# A minibinder against a bacterial endonuclease

The target was an endonuclease from the Bacteroidota/Chlorobiota group.

Target sequence: MKLQEGYHTYYIYIITNKSKTVLYTGVTNSLKTRLHQHSENCITGKITFASRYKVEFLLYYEKFTWIQEAISREKEIKGWRRDKKMELIKTINPDLDFLNYLFV

Starting binder sequence: MKSEAEKLAEAIRKLAKKFYDKKRKEIEKNPDNFGDKDFELINYLSFLADKIKDKEAREFFKEIVKEYKDDKEVLKELEKLLKSLEKFAKKIQ

In silico complex, binder last:
């Protein structure tokens, strides 16, 4: 089942590289579009943190109705150590599967 | 008792949150900030804090600092961090 976007929905998300050694947290109003941008940038983008480490695979997301809530959550997560981020991810994704297929 | 690595990582996370707060209003208006230089810096700082012992990550920071040569306020903070990273690197050699 593919997830529907575009109804005043905001996401925070955590993506990783293939070996799961890098975590990248972001906010967006369209996770489908943002994941394609990350994937494209890994192939053709300028030198950025995400493209340098091939960070494009989705491990975790949370939906919000209000942008202020998404921003507050993303800021909180950005302050966490990696192991705390991994603990959060595993509460809904214990096998650390790549979830990109949900947003095609 | 926090190690020097942990203390530096915490300071970097605080700096990332400070820069995030500066971007807050922009993100509120347009969460589509992909490729934005400042947003990339914020994400890189969070990554650097996680990988503080990784020499490659610390060396890449020098390239990031060059992107800010024309932004005196941000550059001041980044140069201060660069000095701290250099001191840390010498200690763990």

All target–binder complexes were computer models, so every outcome is a prediction rather than a measurement.

## Helices 1 and 2 and the loop between them

Glu40Met, in binder helix 2, ranked worse than the starting design. The glutamate had hydrogen-bonded to target Tyr24 and rested against Thr48. Methionine lay against target Tyr24, Phe49 and Ala50 without that bond, which suggested that nonpolar contact was a poor substitute. Elsewhere, binder Glu6 lost its salt bridge to target Arg81, and binder Pro31 its backbone hydrogen bond to target Arg34.

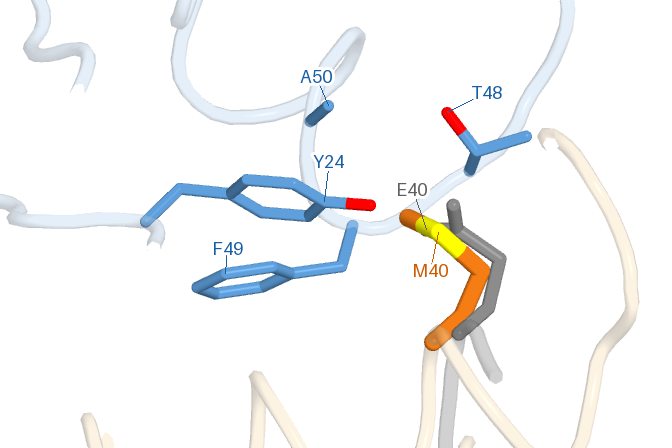
Glu40Met, with the old side chain in gray, the new one in orange, and target Tyr24, Thr48, Phe49 and Ala50 in blue. The close-ups each come from a single predicted structure, whose polar contacts are dashed; only those that persist from model to model count as bonds in the text.

The double mutant Glu28Lys and Tyr44Leu scored far below the starting design. Binder Glu28, in helix 1, had touched target Ile71, while binder Tyr44, in helix 2, had leaned on target Phe49. The mutant could not be placed reliably on the target. The charge reversal, the loss of an aromatic ring, or both may have been responsible.

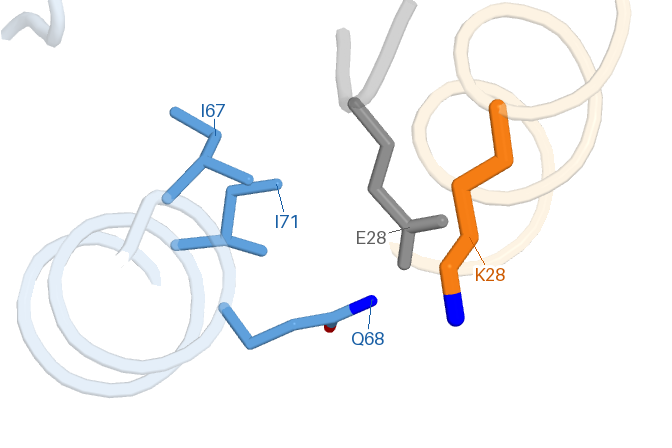
Glu28Lys overlaid on the earlier design's pose, with target Ile67, Gln68 and Ile71.

Predicted affinity was lower with Gly35Ile, in the loop after helix 1. Glycine had only grazed target Lys46, and isoleucine found no lasting partner. The binder shifted, bringing its Arg24 near the similarly charged target Lys75 and drawing its Arg13 off target Gly79 and Trp80. A branched side chain may have restricted a loop shape that glycine allowed.

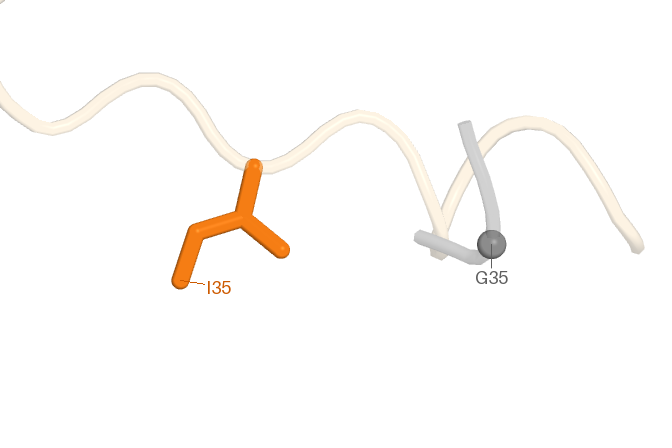
Gly35Ile, with the old binder overlaid on the new pose and no target residue near enough to draw.

Phe47Lys, in helix 2, ranked far worse than the starting design. The phenylalanine ring had sat against a hydrophobic patch formed by target Val22, Phe49 and Tyr53. With lysine, no dependable binding mode emerged, probably because a charged group was costly to bury there.

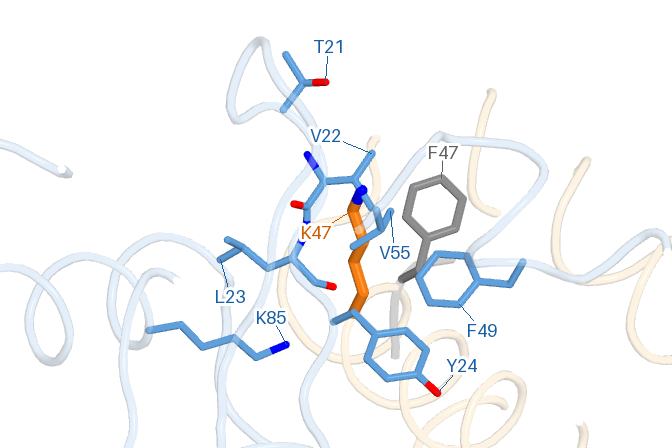
Phe47Lys overlaid on the earlier design's pose, with target residues including Val22, Tyr24 and Phe49.

Arg24Asn, in helix 1, left predicted affinity about the same and was not kept. Arginine had lain along target Ile71 and hydrogen-bonded to Ser72, whereas the shorter asparagine only brushed Ile71. The arginine's contacts therefore seemed dispensable. So did the salt bridge from binder Glu6 to target Arg81, which disappeared here too.

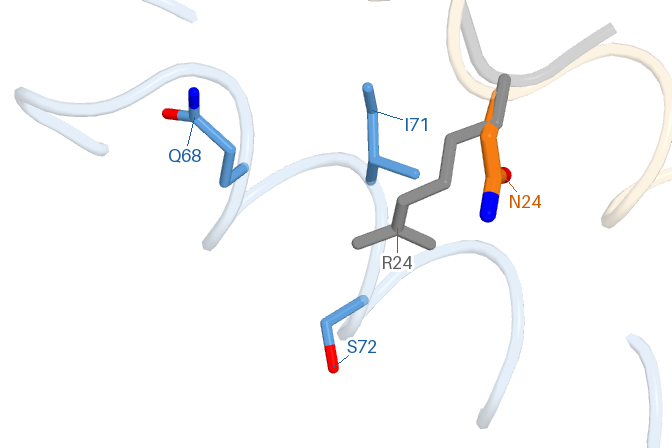
Arg24Asn beside target Gln68, Ile71 and Ser72.

## Helices 2 and 3 and the adjoining loops

With Asn43Trp, in helix 2, the binder scored far below the starting design. Asparagine had fitted against target Tyr24 and Phe49 while hydrogen-bonding to Lys78. The mutant's position on the target was uncertain. Although the neighbours were aromatic, tryptophan was plausibly too large and unable to reproduce the small amide's polar contact.

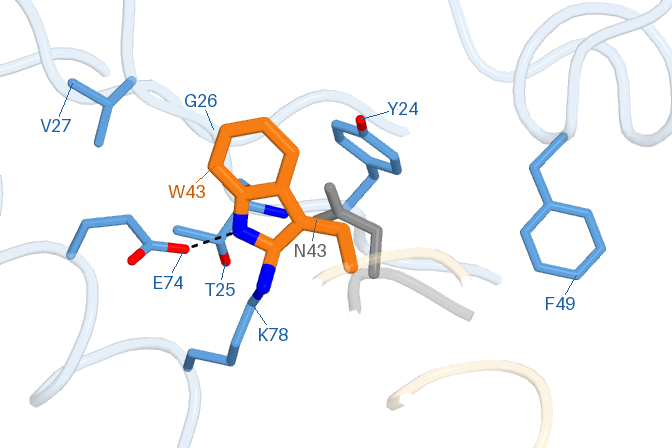
Asn43Trp among target residues including Tyr24, Thr25, Phe49 and Lys78.

Glu56Phe, in helix 3, also ranked far worse. Glutamate had formed a salt bridge with target Arg52, and the mutant gave no trustworthy complex. This result alone could not distinguish the cost of losing the charge from that of adding a bulky hydrophobic ring.

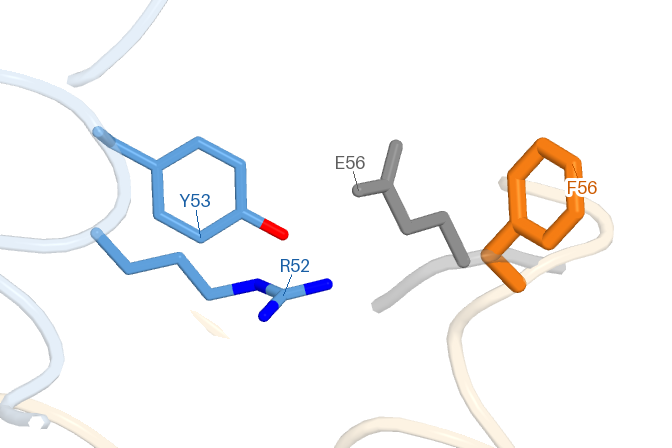
Glu56Phe overlaid on the earlier design's pose, with target Arg52 and Tyr53.

The loop replacement Asn33Asp lowered predicted affinity. Asparagine had made marginal contact with target Arg34, and aspartate, despite its complementary charge, held no contact at all. Farther away, binder Lys17 and Arg24 came close to the positive target Lys75, and binder Arg13 left target Gly79 and Trp80. These changes may have contributed, but the local contacts did not explain the decline.

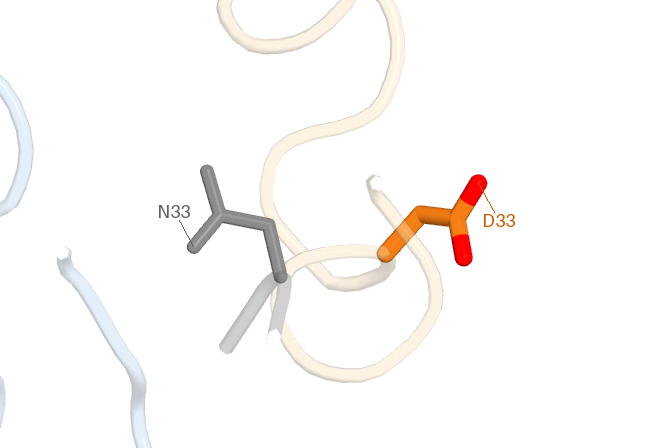
Asn33Asp, with the old binder overlaid on the new pose and no target residue within drawing range.

Phe47Asp scored far below the starting design. It exchanged the ring that had covered target Val22, Phe49 and Tyr53 for a short acid, and the binder could no longer be positioned with confidence. Both a positive and a negative side chain had now fared badly here, pointing to a need for hydrophobic bulk.

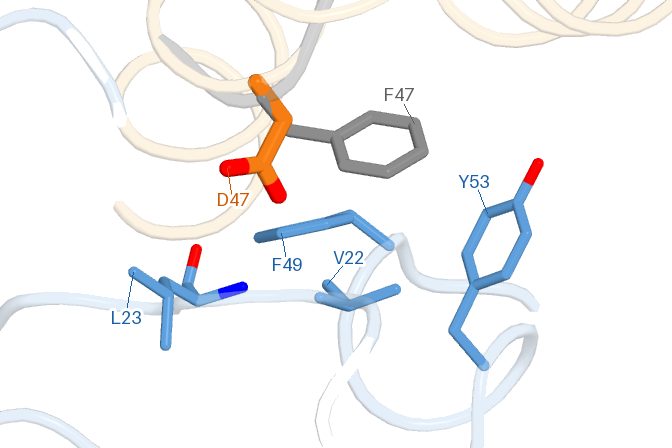
Phe47Asp overlaid on the earlier design's pose, with target Val22, Leu23, Phe49 and Tyr53.

Combining Phe34Ser with Asn43Leu gave far lower predicted affinity. Binder Phe34 had reached from the loop to target Arg34, Gln37, His38 and Asn41, a surface that serine was presumably too small to cover. Leucine was close to asparagine in size, but its side chain could not hydrogen-bond to target Lys78. No reliable complex was obtained, and neither replacement could be singled out.

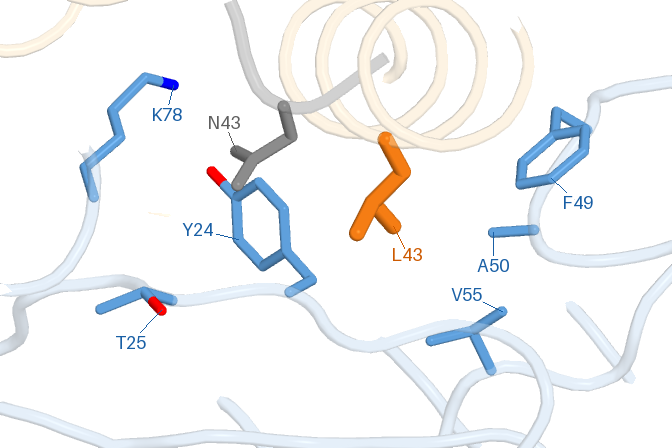
Asn43Leu with target residues including Tyr24, Thr25, Phe49 and Lys78.

The mutant carrying Asn43Arg and Lys51Leu likewise ranked far worse than the starting design. Arginine put a long, positive side chain where asparagine had bonded to the positive target Lys78. Leucine replaced a lysine, in the loop after helix 2, that had hydrogen-bonded to the backbone of target Thr21. Either change could have accounted for the poorly defined binding mode.

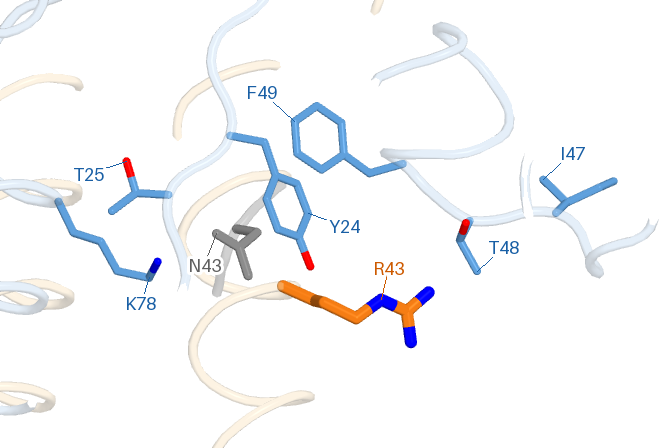
Asn43Arg overlaid on the earlier design's pose, with target residues including Tyr24, Phe49 and Lys78.

## Helix 2 and the loops at its ends

Ile52Pro, in the loop after helix 2, ranked far better than the starting design and was carried forward. Neither isoleucine nor proline made sustained contact with the target. Binder Arg13 even lost its contacts with target Gly79 and Trp80, and binder Asp32 its salt bridge to target Arg34, so the contacts did not explain the gain. Proline restricts the backbone and may have steadied the turn between helices 2 and 3.

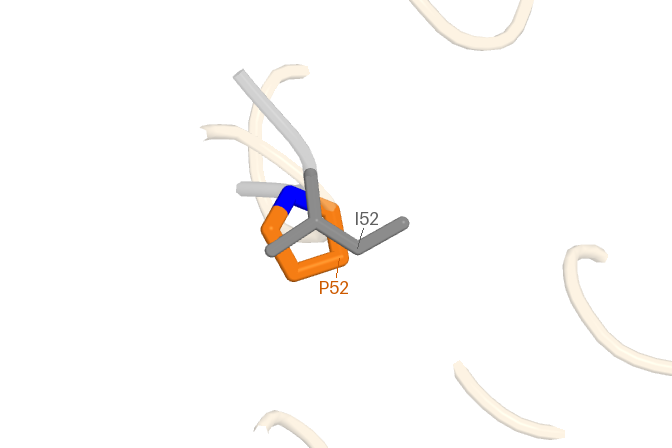
Ile52Pro, with no target residue close enough to be shown.

Asn43Phe, made on the Ile52Pro background, scored far below the best design so far. In that design, binder Asn43 still sat against target Tyr24 and Phe49, but its hydrogen bond went to the backbone of target Thr25. Phenylalanine left the binder without a convincing placement, probably because it added bulk and had no polar group for that bond.

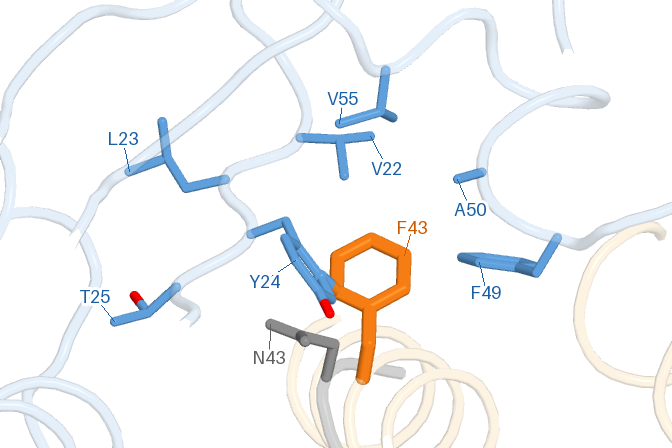
Asn43Phe among target residues including Tyr24, Thr25 and Phe49.

Predicted affinity was essentially unchanged by the loop replacement Asp32Glu. Glutamate preserved the backbone hydrogen bond that aspartate had made to target Arg34, and it also touched and hydrogen-bonded to target Asn29. The extra contact brought no evident benefit, perhaps because water competes well for such polar groups. Binder Asp32 was retained.

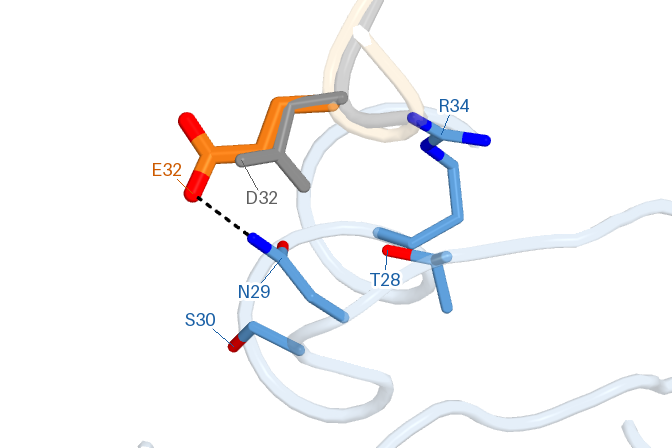
Asp32Glu beside target Thr28, Asn29, Ser30 and Arg34.

Asn43Met ranked far worse than the best design so far. Methionine is flexible and can adapt to neighbours such as target Tyr24 and Phe49, yet the modelled complex was unreliable. The trouble at this position thus extended beyond rigid rings. The site appeared to need a compact polar group able to bond to the backbone of target Thr25.

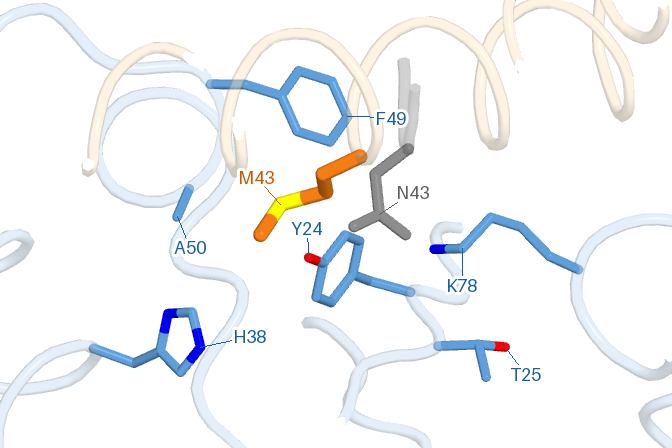
Asn43Met with target residues including Tyr24, Thr25, Phe49 and Lys78.

Together, Pro31Val in the loop and Phe39Met in helix 2 gave higher predicted affinity, and both joined Ile52Pro in the best design so far. Valine kept proline's contacts with target Tyr10 and Ile67 and its backbone hydrogen bond to Arg34, and also reached target Val27, Thr28 and Asn29. Binder Phe39 had lacked a steady partner in the preceding design, and methionine only skimmed target Glu74 and Lys78. Binder Asp32 traded its backbone bond to target Arg34 for a salt bridge. Broader packing by valine was a plausible cause, but neither replacement was tested alone.

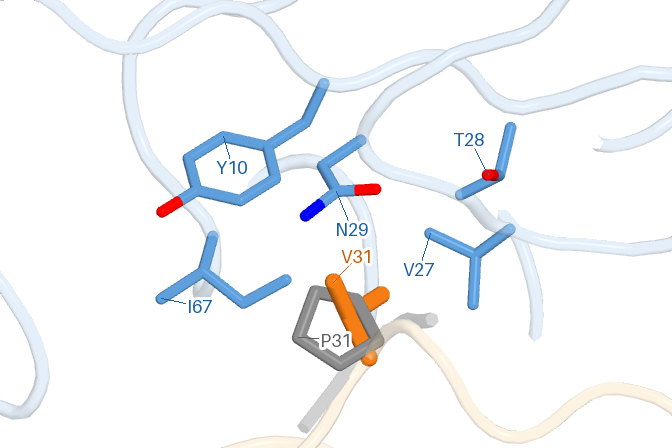
Pro31Val with target Tyr10, Val27, Thr28, Asn29 and Ile67.

Asn33His scored about level with the best design so far and was not adopted. Histidine, like asparagine, made only glancing contact with target Arg34. This loop position seemed to add little directly, although the earlier aspartate mutant had shown that it did not accept every side chain equally.

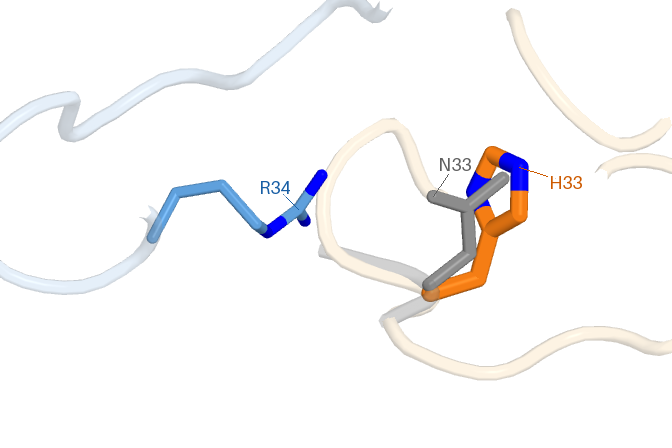
Asn33His beside target Arg34.

## The surface around target Phe49 and Arg52

Glu56Thr, in helix 3, ranked about the same as the best design so far, so glutamate stayed. The salt bridge to target Arg52 gave way to faint contact with Arg52 and Tyr53, and binder Val31 lost its backbone hydrogen bond to target Arg34. The salt bridge was apparently not essential. The earlier Glu56Phe result more likely reflected the large ring, though the two mutants had different backgrounds.

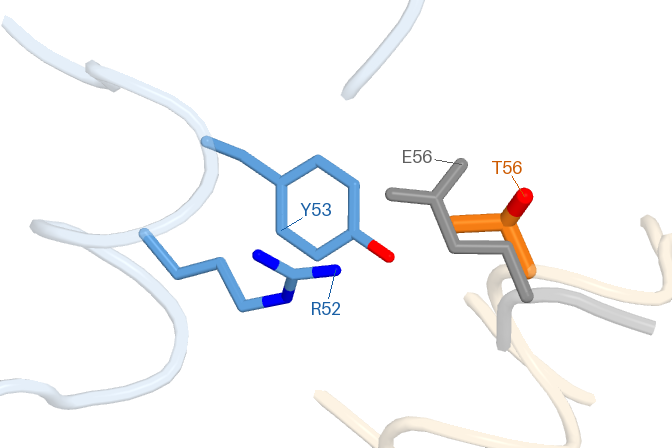
Glu56Thr beside target Arg52 and Tyr53.

Tyr44Phe, in helix 2, scored above the best design so far and was kept. Both rings rested against target Phe49, so the contacts offered no clear reason for the gain. Removing the hydroxyl may have spared a polar group an unfavorable setting while preserving the aromatic packing.

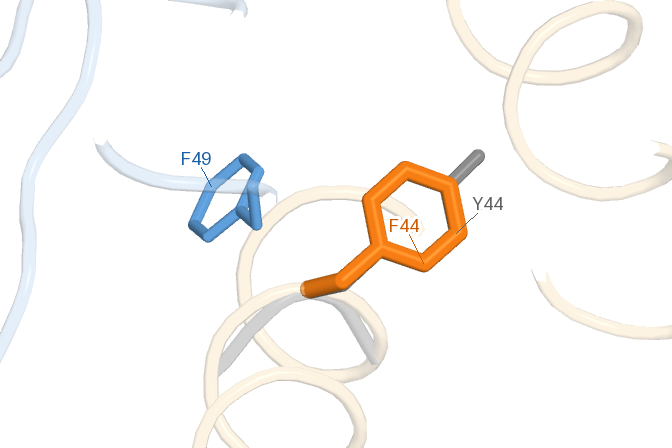
Tyr44Phe beside target Phe49.

## The whole interface

The best design overall carried Pro31Val, Phe39Met, Tyr44Phe and Ile52Pro. It ranked far better than the starting design, and its interface was predicted with confidence.

Final binder sequence: MKSEAEKLAEAIRKLAKKFYDKKRKEIEKNVDNFGDKDMELINFLSFLADKPKDKEAREFFKEIVKEYKDDKEVLKELEKLLKSLEKFAKKIQ

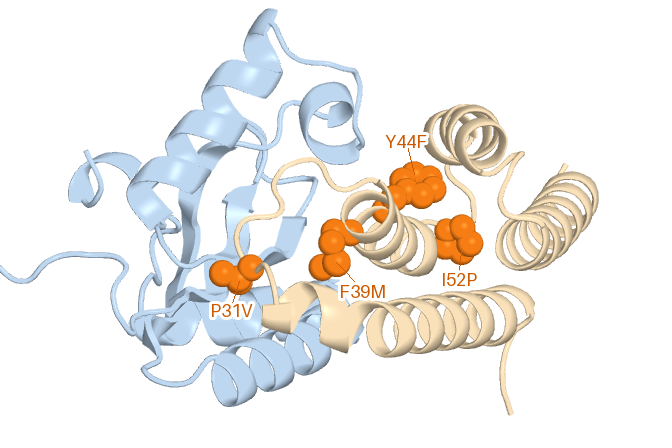
The final complex, with the target in pale blue, the binder in pale orange, and side chains that differ from the start as orange spheres.

The predictions favored a helix 2 that combined hydrophobic rings with well-placed polar groups. Phenylalanine suited binder position 44, against target Phe49, and position 47, against target Val22, Phe49 and Tyr53. Beside them, binder position 43 did best as a compact asparagine bonding to the backbone of target Thr25, and position 40 as a glutamate bonding to target Tyr24.

In the loops, the models favored proline at binder position 52, although it had no steady target contact, and valine at 31 when paired with methionine at 39 in helix 2. Binder Phe34 covered the target surface around His38, while binder Tyr20 lay along target Ile71, Glu74, Lys75 and Lys78. Both looked worth preserving, but Phe34 was never replaced alone and Tyr20 was never varied.

The predictions argued against a charge at binder position 47, larger or nonpolar side chains at 43, methionine at 40, isoleucine at 35, aspartate at 33 and phenylalanine at 56. Polar replacements that added or removed contacts at binder positions 24, 32 and 56 made little difference. Overall, predicted affinity was highest when the aromatic and hydrogen-bonding core of helix 2 was preserved and the residues around it were refined.